How does a small protein grip a surface that mixes greasy side chains with charged and polar ones? Burying nonpolar groups is favorable, but any polar group stripped of water along the way needs a new partner. That is the problem posed by this site on a luciferase-like domain-containing protein from unclassified Candidatus Rokubacteria. Every structure and binding outcome here is a computational prediction, not a measurement.

Target sequence: MCIMPKPYQKPHPPLRVAATTEETYPMVGRMGLPIFVAPRTISISDLTRFMGGYHDGWSAGGHAGRGDVGLNMPLYVAETARAAREEPEASTMHFYRTIGEALRKRDGAGFQTTEARAVKADRLSDITYDEVLREQAIFGTPEAVVDRLLALREEVGFTSLSAWMNPGGQIPHERVLTSMRLFLERVAPRLS

Starting minibinder, 63 residues: MKKEIILSKDAKVSDDGKFTAPYKGDDGKDAIVYVEVSSKSLEKFAKEFKKNKSYAAFINIKL

Mutations are always in the binder, and each trial is compared with the current lead. Initially that is the starting design, which has no reliable predicted placement on the target, so its residues have no assignable contacts.

## Trial 1

The mutations are K to R at position 9 in the first strand, and I to M at 59 and N to Q at 60 in the fifth. Together they are predicted to be deleterious. Each roughly preserves side-chain character, but without a dependable pose, contacts cannot explain the loss.

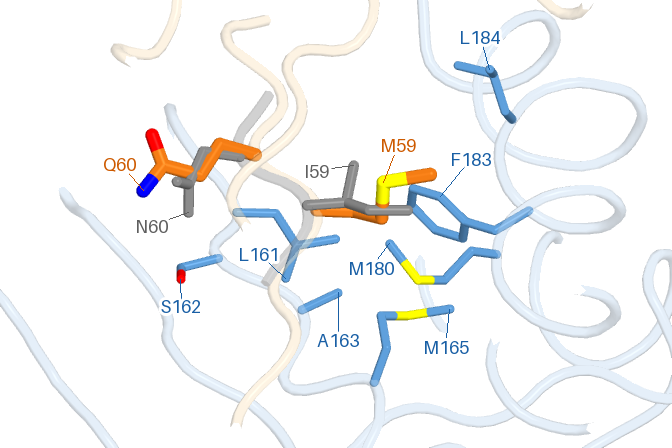
I to M at 59 and N to Q at 60, with old side chains gray, new ones orange, and target residues including S162, M165 and F183 blue. Each close-up shows one of several predicted models, with close polar atoms joined by dashes; the text goes by what most predictions agree on, which may be fewer bonds.

## Trial 2

A loop changes from K to N at position 53, while the fifth strand takes Y to H at 55 and F to L at 58. The set is predicted to diminish binding. It removes a charge and shrinks two aromatic side chains, though the placement is too uncertain to say which matters.

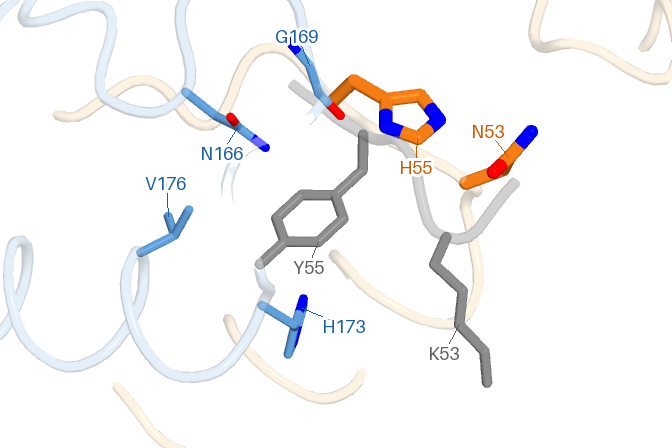
Y to H at 55 and K to N at 53, with target N166, H173 and V176.

## Trial 3

All three mutations fall in the fifth strand: A to P at position 56, F to N at 58 and N to D at 60. The predicted effect is deleterious, and docking stays unresolved. Proline lacks a backbone NH, and aspartate is a poor strand former, so the strand itself may suffer.

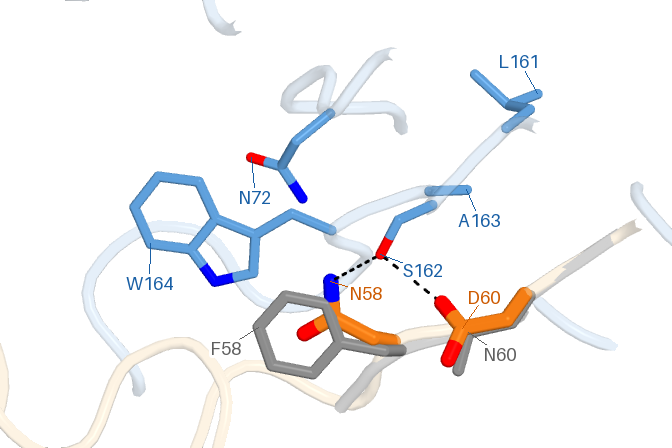
F to N at 58 and N to D at 60, with target S162, A163 and W164.

## Trial 4

The same strand receives Y to Q at position 55, A to Y at 57 and I to A at 59. Predicted binding is diminished. Bulk moves from the outer positions to the middle one, but no trustworthy interface emerges to show why that hurts.

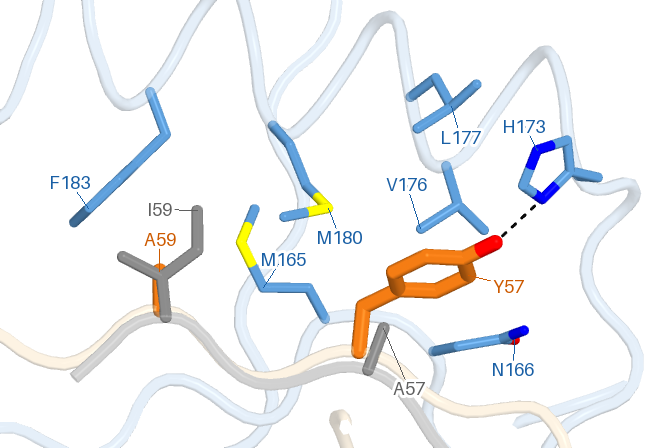
A to Y at 57 and I to A at 59, with target M165, V176 and M180.

## Trial 5

Here the first strand takes I to V at positions 5 and 6, and the fifth takes N to L at 60. The combination is predicted to be neutral, and the current lead stays. Trimming two methyl groups and replacing an amide with a hydrocarbon leaves the placement unsettled.

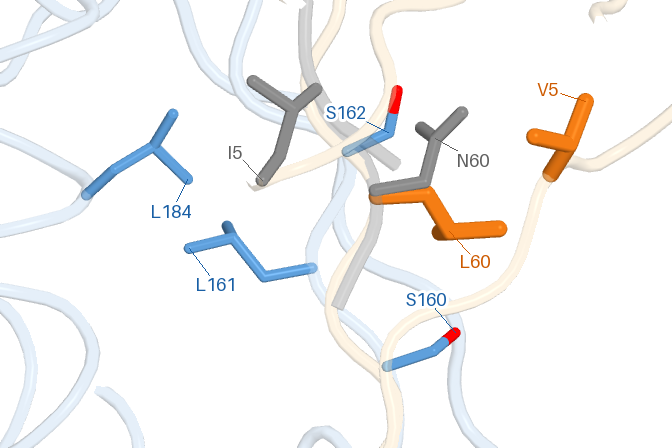
N to L at 60 and I to V at 5, with target S160, S162 and L184.

## Trial 6

This trial pairs S to N at loop position 54 with A to T at 56 and I to T at 61 in the fifth strand. These mutations are predicted to diminish binding. Threonine keeps isoleucine's branching but is smaller and more polar, a possible cost that the uncertain pose cannot confirm.

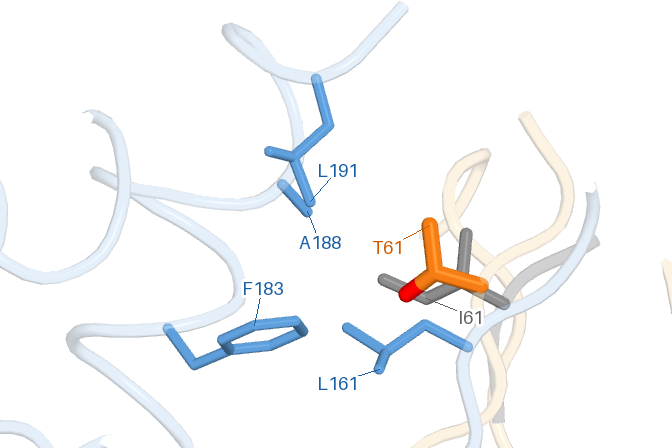
I to T at 61, with target L161, F183, A188 and L191.

## Trial 7

The mutations are S to R at position 8 in the first strand, plus Y to Q at 55 and K to Q at 62 in the fifth. The prediction is neutral, so none is kept. Moving a positive charge and removing a ring produces no clear binding mode.

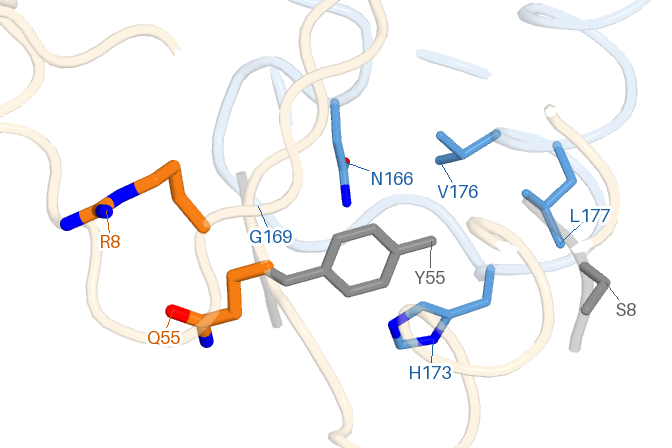
Y to Q at 55 and S to R at 8, with target N166, H173 and L177.

## Trial 8

Three strand positions are revisited: K to Q at position 9, I to Y at 59 and N to V at 60. This version is predicted to be deleterious. Tyrosine and valine generally suit strands, so that preference alone seems insufficient, and there are no reliable contacts to interpret.

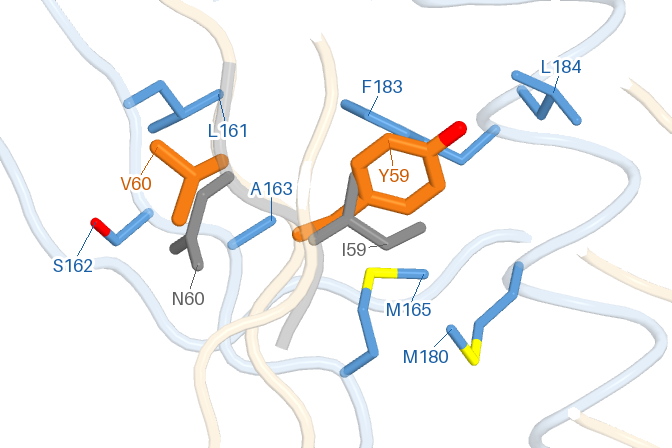
I to Y at 59 and N to V at 60, with target S162, M180 and F183.

## Trial 9

I to A at position 5 comes with S to E at loop position 54 and N to L at 60. Binding is predicted to diminish, still without a settled pose. Since leucine at 60 also appears in neutral trial 5, the difference presumably lies in its companions.

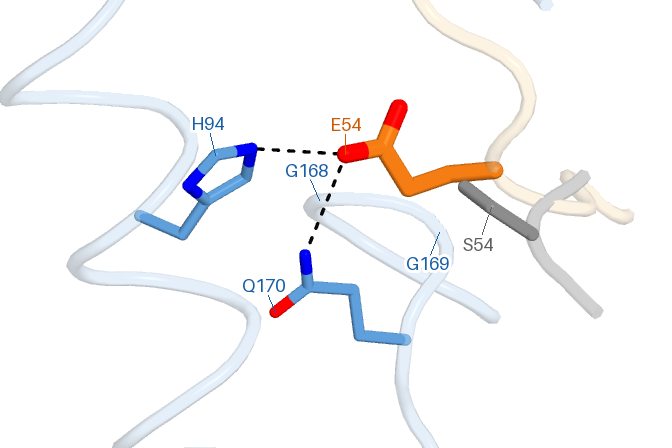
S to E at 54, with target H94, G168, G169 and Q170.

## Trial 10

The binder takes I to D at position 6, K to L at loop position 53 and I to M at 61. The outcome is predicted to be deleterious. Aspartate could unsettle the first strand, although nothing in this poorly defined complex singles it out.

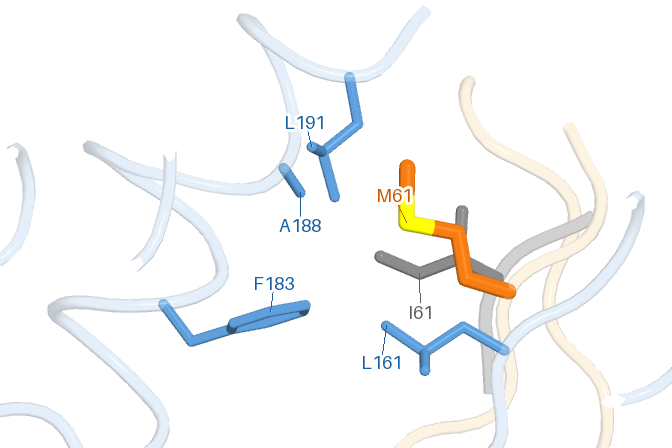
I to M at 61, with target L161, F183, A188 and L191.

## Trial 11

The fifth strand gets Y to F at position 55, A to V at 57 and F to Y at 58. Predicted binding is essentially unchanged, and the current lead stands. Both rings survive and valine adds modest bulk, which may be too little change to settle the placement.

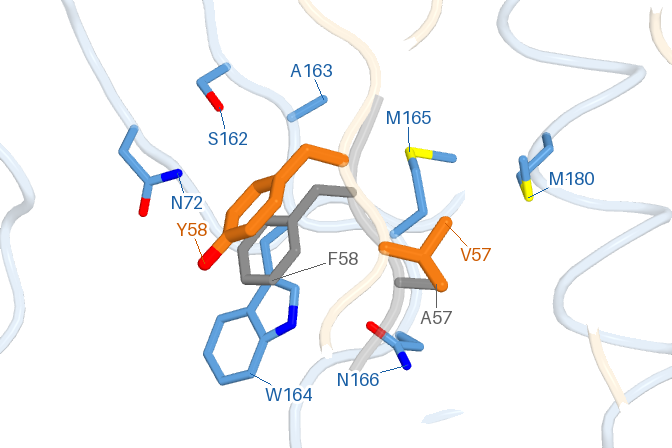
A to V at 57 and F to Y at 58, with target A163, W164 and M165.

## Trial 12

Next come S to Q at loop position 54, and A to E at 57 and K to W at 62 in the fifth strand. They are predicted to diminish binding. This stretch becomes bulkier and more negative, but no credible pose ties either change to the result.

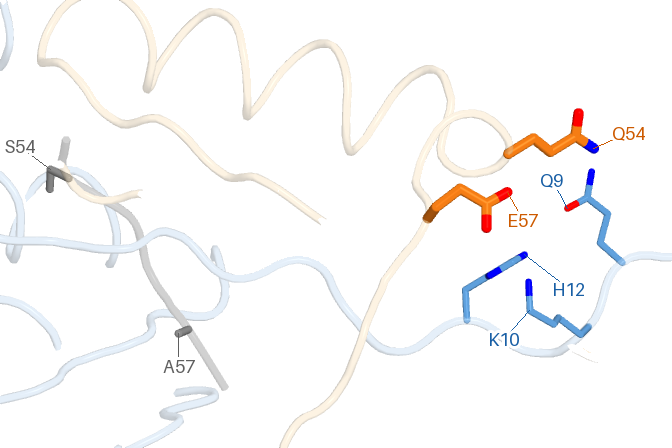
A to E at 57 and S to Q at 54, with target Q9, K10 and H12 and the old binder overlaid on the new pose.

## Trial 13

The first strand takes L to Q at position 7, and the fifth takes A to Y at 57 and I to L at 59. The trio is predicted to be deleterious, with docking still ambiguous. Tyrosine at 57 also features in trial 4, which makes it a suspect, though it is never tested alone.

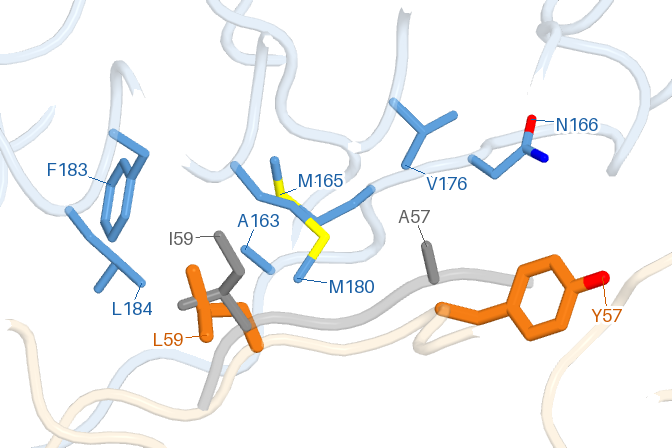
I to L at 59 and A to Y at 57, with target M165, V176 and M180.

## Trial 14

The mutations are I to E at position 5, A to G at 57 and L to K at the terminal position 63. Predicted binding diminishes. Two hydrophobic residues become charged and glycine may loosen the strand, but no reliable contacts test these explanations.

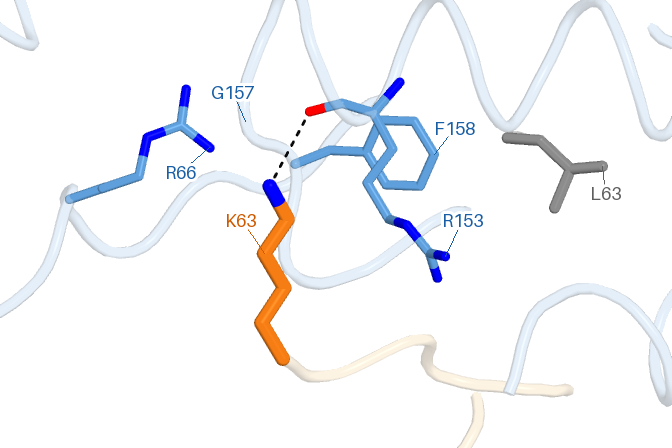
L to K at 63, with target R66, R153 and F158 and the old binder overlaid on the new pose.

## Trial 15

This trial combines I to A at position 5, F to E at 19 in the third strand and L to F at 63. None of the old residues has assignable contacts. The set is predicted to boost binding, and all three mutations carry forward into the new current lead.

A defined pose now appears. Binder F63 rests against target R153, F158, T159, S160 and L191, and forms a backbone-to-backbone hydrogen bond with T159. A phenyl ring suits the nonpolar F158 and L191 and can lie along an arginine side chain, so it plausibly anchors the binder's end. Binder A5 and E19 make no persistent target contact, yet they could act through the fold, so F63 cannot take sole credit.

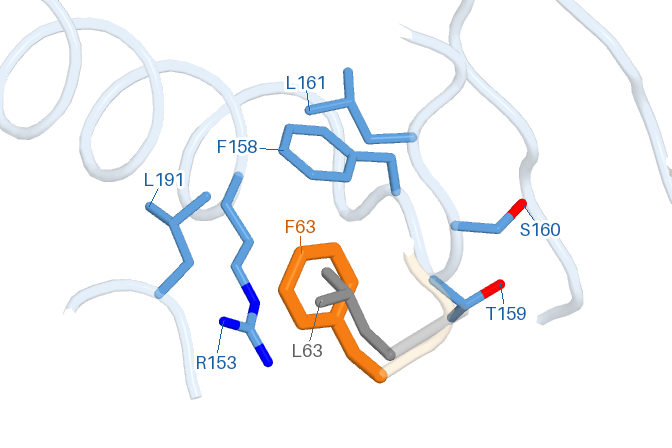
L to F at 63, with target R153, F158, T159 and L191.

## Trial 16

The mutations are K to I at position 3 in the first strand, I to L at 59 and N to L at 60. In the current lead, binder K3 has no lasting target contact. Binder I59 pairs its backbone with target A163 and touches M165, M180, F183 and L184, while binder N60 packs against target S162 and hydrogen-bonds to it. The combination is predicted to be strongly beneficial and becomes the current lead.

The pose shifts, and binder I3 now meets target L184. Binder L59 gives up L184 but keeps its other contacts, including the backbone bond. Binder L60 still lies against S162, without the hydrogen bond. Elsewhere, binder V37, S39 and F58 gain contacts with target L184, R181 and A163, respectively.

Better nonpolar packing probably outweighs the lost hydrogen bond, though no mutation is isolated. Both leucines appear earlier without a gain, so any benefit from them likely depends on the surrounding sequence and pose.

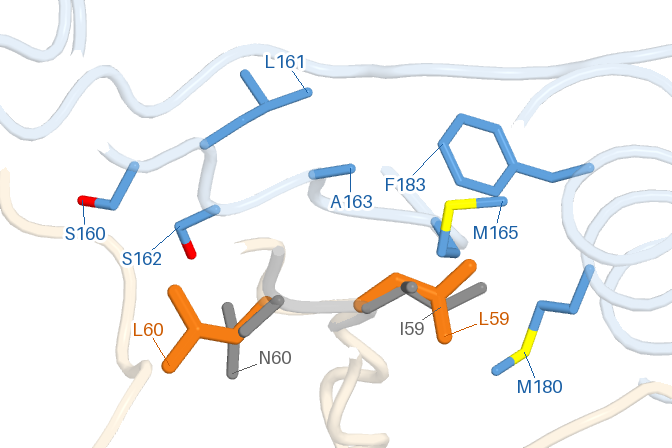
I to L at 59 and N to L at 60, with target S162, A163, M180 and F183.

## The resulting design and the target's preferences

The best design carries the mutations of trials 15 and 16. It is predicted to bind far better than the start, with a confidently modelled interface.

Final sequence: MKIEAILSKDAKVSDDGKETAPYKGDDGKDAIVYVEVSSKSLEKFAKEFKKNKSYAAFLLIKF

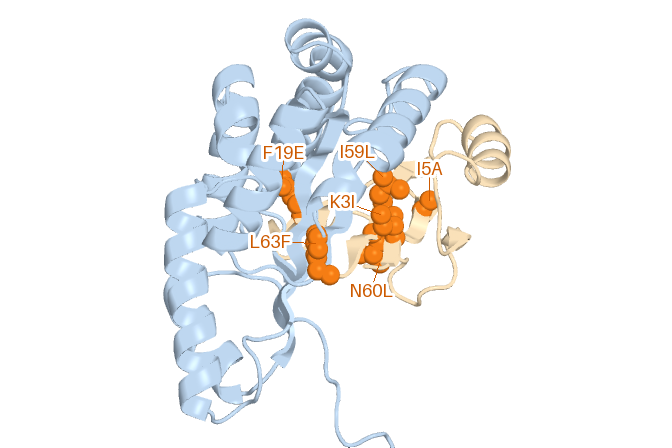
The whole final complex, with the target pale blue, the binder pale orange and side chains that differ from the start as orange spheres.

The predictions favor a binder strand that pairs with the target's backbone: binder A57 with M165, L59 with A163, I61 with L161, and the terminal F63 with T159. Its side chains are largely nonpolar, with aliphatic L59 and I61 against target F183, L60 over S162, aromatic F58 against W164, and aromatic F63 beside F158 and L191.

They also favor hydrophobic cover for the neighboring target helix. Binder I3, V37 and L42 meet target L184, while binder F45, A46 and F49 meet L177. Complementary charges complete the modelled interface, with binder D15, E19 and K50 forming salt bridges to target R106, R40 and E174, respectively.

The predictions lean against proline, glycine or acidic residues in the pairing strand, tyrosine at 57, and lysine at 63. Those cautions are tentative, since each comes from combined mutations in designs without a reliable pose.